Minibinder mutations against a Chloroflexota methylated-DNA--[protein]-cysteine S-methyltransferase

The binder covers a surface of short helices and neighbouring loops on the target, a methylated-DNA--[protein]-cysteine S-methyltransferase from unclassified Chloroflexota. This surface mixes exposed arginines and aromatic rings with stretches rich in alanine and glycine, where the backbone is easy to reach. All structures and outcomes here come from computation, and none has been measured in an experiment.

Target sequence: MNQIAQRFTRVPTRFGELVLLWTPESHRPLVREILLPTPRAAALALQLGPECESGPGEHPDLFRLVEQLAAFCAGVPVDFSLDNLDLTQCRPFHKRVLLADFAIPRGSVTTYGLLARYVGAPGAARAVGSAMANNPFPLVIPCHRTIGSDGRLRGFGGGLPMKRSLLEMEGIELSPAGRVVNPRWYYLG

Starting binder, a helical protein of 67 residues: MRRRYSKEEFEAAVEFTGDPNADPKSPEYEEADRVIARYVLNERGPESARIYAEIWGEEYFLRLLRE

Computed backbone of the complex, before any changes:
Amino acid sequence: MNQIAQRFTRVPTRFGELVLLWTPESHRPLVREILLPTPRAAALALQLGPECESGPGEHPDLFRLVEQLAAFCAGVPVDFSLDNLDLTQCRPFHKRVLLADFAIPRGSVTTYGLLARYVGAPGAARAVGSAMANNPFPLVIPCHRTIGSDGRLRGFGGGLPMKRSLLEMEGIELSPAGRVVNPRWYYLG
Amino acid sequence: MRRRYSKEEFEAAVEFTGDPNADPKSPEYEEADRVIARYVLNERGPESARIYAEIWGEEYFLRLLRE
Repeated sequence: MNQIAQRFTRVPTRFGELVLLWTPESHRPLVREILLPTPRAAALALQLGPECESGPGEHPDLFRLVEQLAAFCAGVPVDFSLDNLDLTQCRPFHKRVLLADFAIPRGSVTTYGLLARYVGAPGAARAVGSAMANNPFPLVIPCHRTIGSDGRLRGFGGGLPMKRSLLEMEGIELSPAGRVVNPRWYYLG
Repeated sequence: MRRRYSKEEFEAAVEFTGDPNADPKSPEYEEADRVIARYVLNERGPESARIYAEIWGEEYFLRLLRE
């Protein structure tokens, strides 16, 4: 039995076009995923087709999120809400990691190891890395703010050039070699 | 060529590797990491697999993809 029909909405940004995957739930959009601007995101939008595309004006909450994402990518500080995000799709460890990452403020970073310790799984830095790489809501849940303990950026779903740009727009300095310089560590102690 | 894992198996593997009682040196832990690596490659593709490899360490990630 099919569920509520999957919709998508495009969000133009300086990094390219984001794709929001969402479903209408009662009177509110429920966002299932935020796709960063990659060939896979473009291919998925094409696969879904124009009958699944909705403009942001169909729901006030969707419009607000679209405006916030565009502003965020332009370097404007944004206070995101999780209210329209489907976190019920995330299992308990994954959800704990995502929620802990959500709390990292603009201008700060953490490491995979520090985040692992904070969520009660010391030594599980790789598992935190998996959760970050599988973040369905990048930008809103700022996985770009989690880096290697050596200051290297490691991976990011939108690519390392985008991760670098996001960090620099948030006032974080990187060396020419691509390491974060003098980080403000979140979850340090 | 290799067994395909479901999204549910992938998610369970991530949850297992995040369990504070799981031993990262155990064969069971390495198998969970292998499930993750293979799911990502097979279902998300090589760009996504590269992201995991960058985060985990490329040598370790690639070893898991071999049998």

At the start, binder helix 1 sets E11, V14 and E15 against the target's R91 to H94 stretch, with V14 also reaching S130. D33 in helix 2, W56 in helix 3 and Y60 in helix 4 gather around target R126. Helix 3 also lays Y52 on target S130 and A133, and I51 and I55 on the loop around target G155. Every mutation is in the binder, and each trial is made on and compared with the incumbent, the best design so far.

In trial 1, the binder bearing Y52H is predicted to stick to the target less well than the incumbent. The tyrosine rests on target S130 and A133 and hydrogen bonds to the S130 backbone. Histidine touches the same residues and still bonds to S130, but its smaller, more polar ring may cover the patch less well. Binder E11 also trades its salt bridge with target R91 for hydrogen bonds nearby, so the cost need not be local.

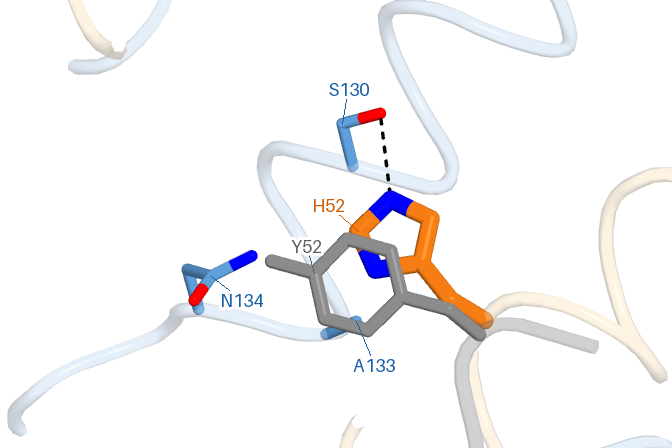
Y52H beside target S130, A133 and N134, with the old side chain in gray, the new one in orange and target residues in blue. The close-ups each come from a single predicted structure, whose polar contacts are dashed; some don't hold up in repeat predictions, and the text doesn't count them.

Following G18F in trial 2, the binder is predicted to bind more weakly. The glycine, in helix 1, only grazes the target, whereas phenylalanine lies against target F93, H94, A127 and A131. Meanwhile binder F10 leaves target N134, and E11 loses R91, whose salt bridge passes to binder E15. The ring seems to win its contacts by unsettling the rest of the helix.

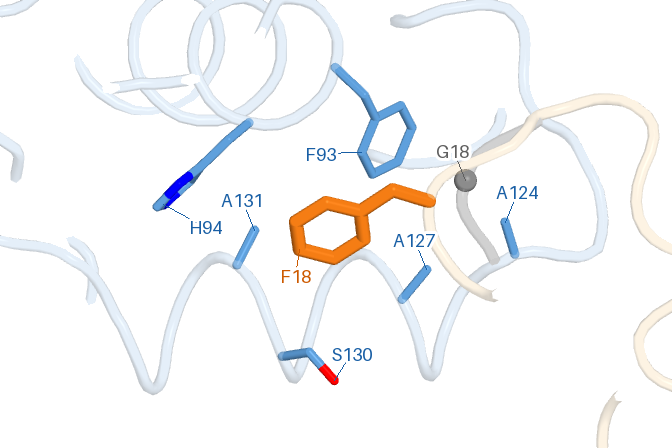
G18F with target F93, H94, A127 and A131.

With E11W, E54Y and Y60Q together in trial 3, the predicted complex weakens greatly, and no reliable binding arrangement emerges. The changes remove the acid that pairs with target R91, put a large ring beside the G155 loop and take another ring away from R126. The blame cannot be assigned to any one of them.

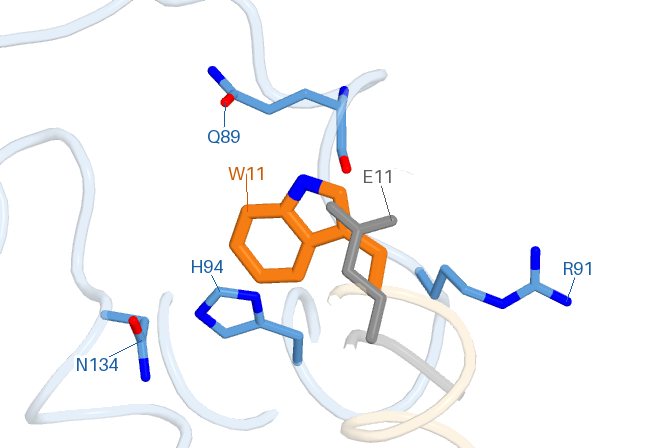
E11W with target Q89, R91, H94 and N134.

Trial 4 tests E54Q, which is predicted to enhance affinity. The glutamate, in helix 3, only brushes target R154, G155 and L160, while glutamine settles against G155. A neutral amide is easier to strip of water than a carboxylate, which may let it lie closer to the loop. E54Q is carried forward.

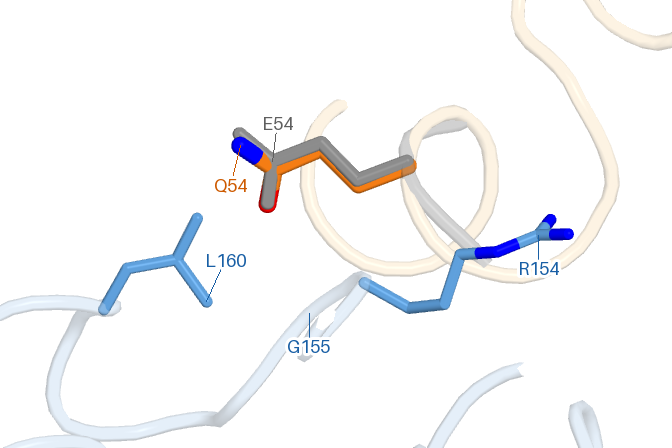
E54Q with target R154, G155 and L160.

For E15R in trial 5, predicted binding is much worse. The glutamate lies along target R91, P92 and F93 and hydrogen bonds to the backbone of F93 and H94. These residues begin a helix, where free backbone NH groups and a partial positive charge welcome a carboxylate. Arginine cannot accept such bonds and would bring like charge near R91, which plausibly explains why the variant cannot be placed with confidence.

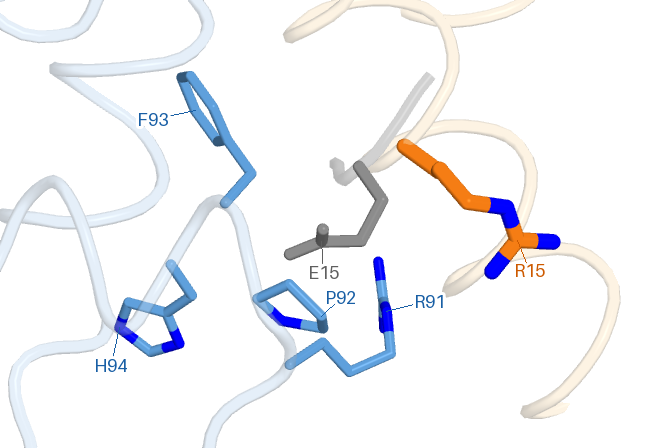
E15R with target R91, P92, F93 and H94.

In trial 6, the binder bearing G18L is expected to hold the target far less well than the incumbent, and its placement is uncertain. Glycine sits just short of target F93, A124 and A127. Together with G18F, this suggests little room for a bulky side chain, although the contacts do not show why leucine fares worse than phenylalanine.

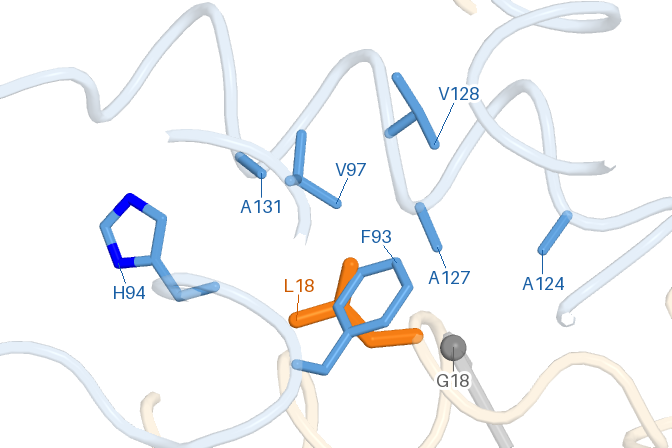
G18L laid onto the earlier design's pose, with target F93, H94, A124, A127 and A131.

Following E11R in trial 7, modelled binding is weaker. The arginine still lies against target R91 and finds a hydrogen bond to the Q89 backbone, but a salt bridge has become a meeting of two positive charges. The new bond apparently does not make up for that.

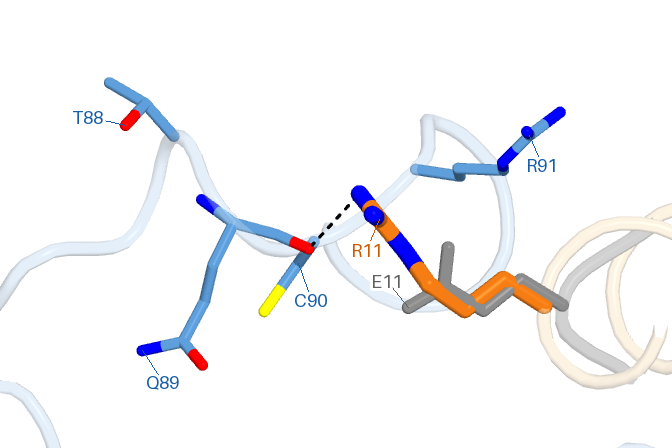
E11R with target Q89, C90 and R91.

Owing to D33K in trial 8, the computed complex weakens sharply. The aspartate forms a salt bridge with target R126, whereas lysine finds no lasting partner. The binder moves, and its E11 loses the salt bridge to target R91, E15 its bond to the H94 backbone and I51 its contact with G157. The charge pair at R126 therefore seems to help position the whole binder.

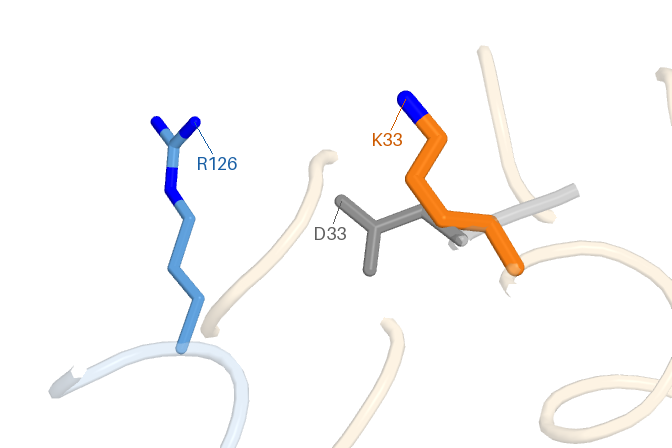
D33K with target R126.

Y60A, in trial 9, is predicted to be roughly neutral for affinity. The tyrosine leans on target R126, which alanine cannot reach. The binder resettles, with E11 exchanging its salt bridge for hydrogen bonds to target H94 and the R91 backbone, and V14 and E15 losing some contact. The ring appears dispensable in this design, but with no gain the incumbent keeps Y60.

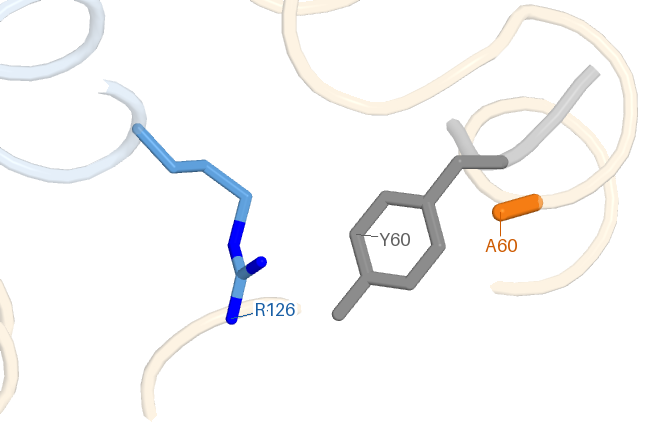
Y60A with target R126.

For E11R, R44Y and W56F in trial 10, the predicted verdict is much poorer binding, with no dependable model of the complex. E11R is already unfavorable alone. R44Y replaces the side chain that hydrogen bonds to target N134, and W56F removes the indole NH from a residue that bonds to S130 and the R126 backbone. Their separate costs are unknown.

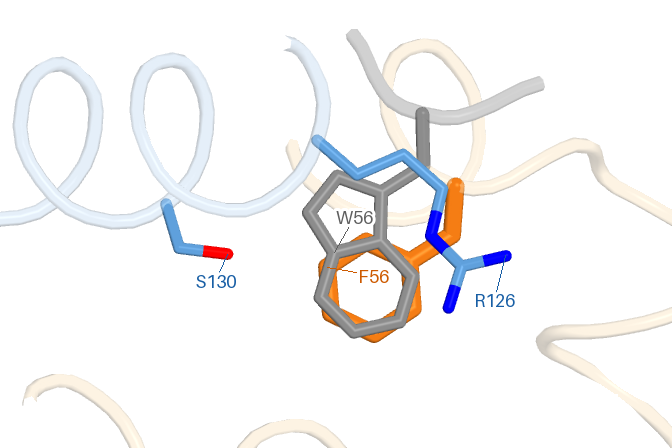
W56F with target R126 and S130.

In trial 11, the binder bearing E15S, G18I, Q54D and W56N is predicted to bind less well than the incumbent. Serine gives up the glutamate's backbone bonds to target F93 and H94 and hardly reaches R91. Isoleucine meets target F93, aspartate touches R154 in place of G155, and asparagine still bonds to R126 but no longer to S130. The binder also shifts. Losing E15 is a likely contributor, though this trial does not isolate it.

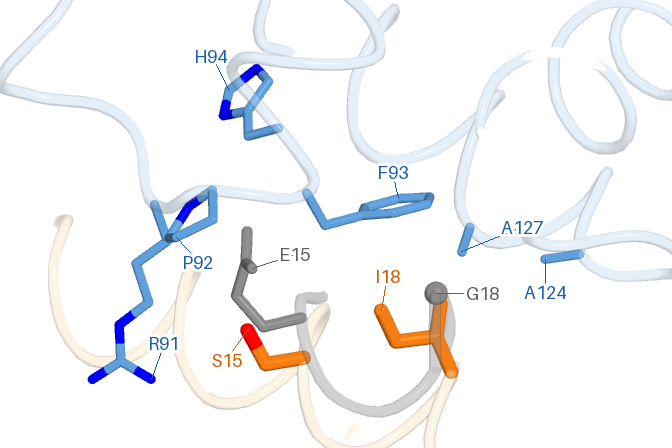
E15S and G18I with target R91, P92, F93, H94, A124 and A127.

Following V14F in trial 12, the binder is predicted to bind more strongly. Valine touches target F93 and S130, and phenylalanine extends this to H94 and A131, spanning two target helices. Binder F10 loses its contact with target N134 and Y52 its bond to the S130 backbone, but the better filling evidently outweighs both. The ring reaches much the same patch as in G18F, here without costing E11 its salt bridge. V14F joins the incumbent.

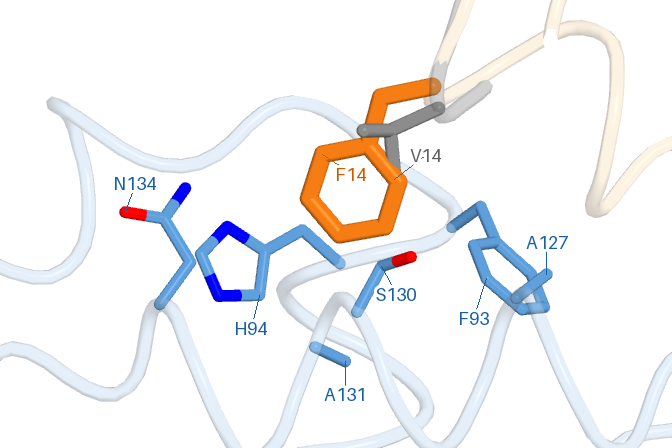
V14F with target F93, H94, S130 and A131.

With E11F, F14Y and E47R in trial 13, the modelled complex weakens severely. F11 touches target R91 but cannot form a salt bridge. Y14 keeps the phenylalanine's contacts and adds a hydrogen bond to the A131 backbone, while R47, at a previously idle position, bonds to the G157 backbone. Binder E15 loses its hold on target P92 and the H94 backbone. Disruption around both glutamates may outweigh the new bonds, but the mutations cannot be judged separately.

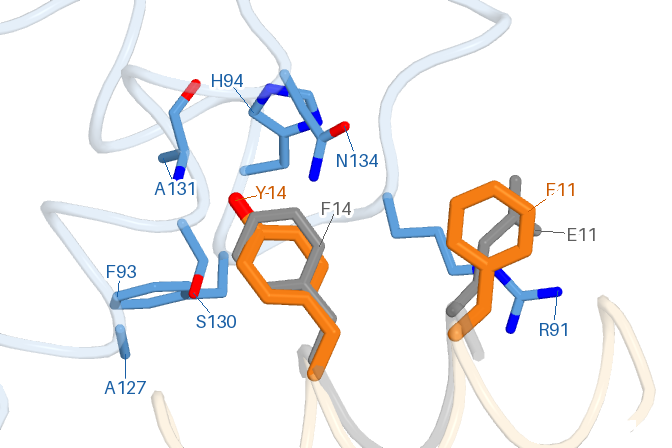
F14Y and E11F with target R91, F93, H94, S130 and A131.

Trial 14 combines D33E, N42H, A53M and E67G, a set predicted to enhance affinity. Only position 33 touches the target consistently, and the longer glutamate preserves the salt bridge with R126. Binder Y52 gains hydrogen bonds to target S130 and N134, while W56 loses its bond to S130 and I51 leaves F156 and G157. These exchanges do not clearly explain the gain or single out a mutation. All four are carried forward.

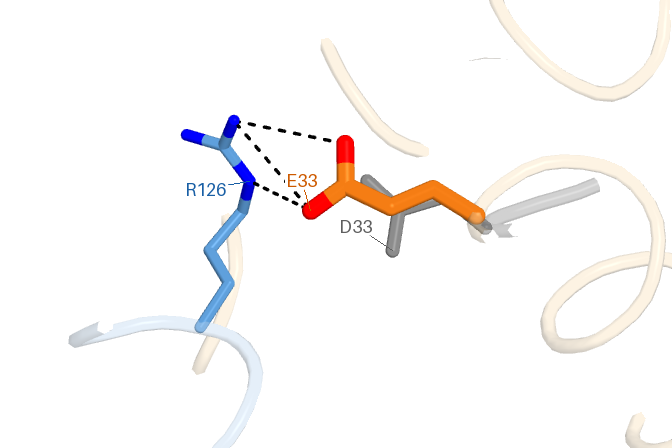
D33E with target R126.

For E8D, F14H and T17V in trial 15, predicted binding worsens. D8 gains a salt bridge with target R91, V17 rests against A127, and H14 keeps the ring contacts while hydrogen bonding to S130 and the backbones of A127 and A131. The contacts alone would suggest a gain. One possibility is that burying a polar ring at position 14 costs more than its bonds return, which would also fit F14Y, but neither is tested alone.

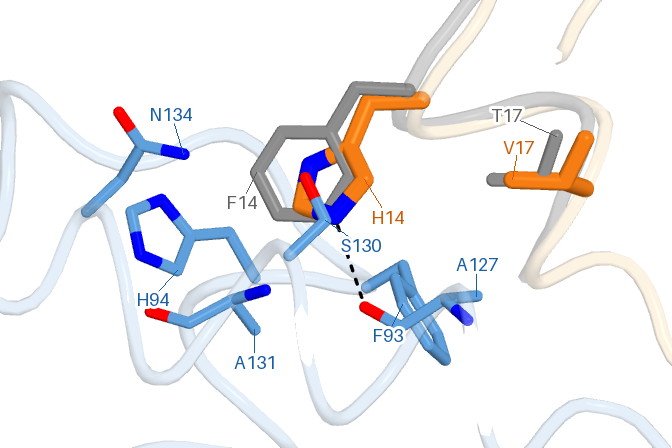
F14H and T17V with target F93, H94, A127, S130 and A131.

In trial 16, the binder bearing T17A is expected to stick less well than the incumbent. Threonine and alanine both just skim target A124 and A127, so the contacts do not account for the loss.

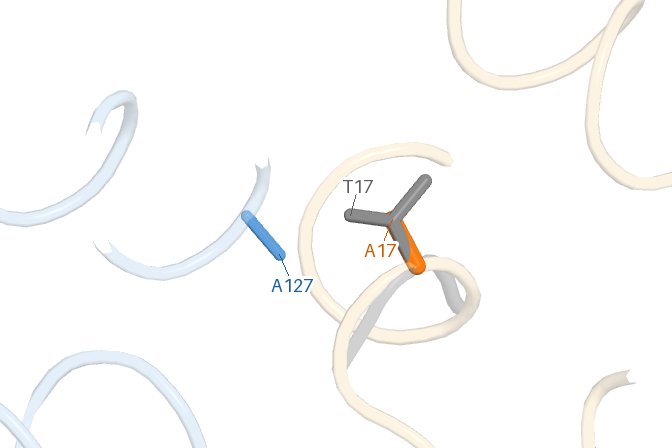
T17A with target A127.

Following Y29V, R44L and S48Q in trial 17, predicted binding is stronger. V29 gives up the tyrosine's faint contact with target A124 and A127, and L44 drops the arginine's hydrogen bond to N134. Q48 reaches where serine does not, bonding to N134 and the A133 backbone. Binder P24 now meets target G123, and I51 rests on A133 and F156. Glutamine taking over at N134 is a plausible source of the gain, though it is not isolated. All three mutations are kept.

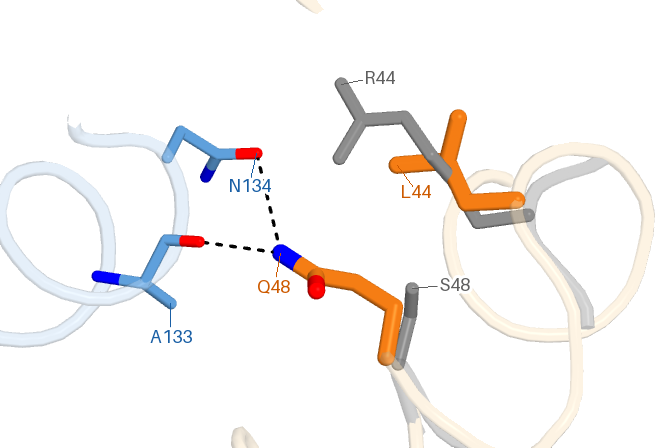
S48Q and R44L with target A133 and N134.

This last design is the best overall, with a confidently modelled interface and far better predicted binding than the start. It carries V14F, Y29V, D33E, N42H, R44L, S48Q, A53M, E54Q and E67G.

Final binder: MRRRYSKEEFEAAFEFTGDPNADPKSPEVEEAERVIARYVLHELGPEQARIYMQIWGEEYFLRLLRG

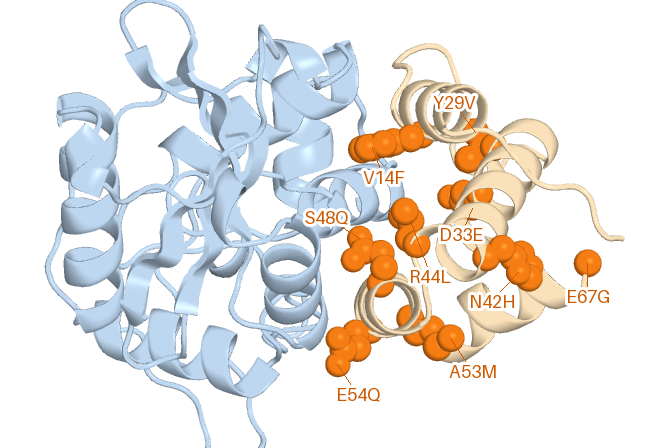
The whole final complex, with the target in pale blue, the binder in pale orange and side chains that differ from the start as orange spheres.

The predictions favor a binder with acids at three positions: 11 against target R91, 15 at the backbone of F93 and H94, and 33 against R126. They favor phenylalanine at 14 to fill the space among target F93, H94, S130 and A131, tyrosine at 52 over S130 and A133, and neutral glutamine at 54 beside G155. The best model also has Q48 bonding to target A133 and N134, I51 and I55 covering the glycine-rich loop, and W56 against R126, though no trial isolates these; the ring at 60 seems to matter less. The predictions disfavor positive charge at 11, 15 or 33, bulk in place of G18, and trimming T17 to alanine. More tentatively, they argue against a polar ring at 14, even one that adds hydrogen bonds.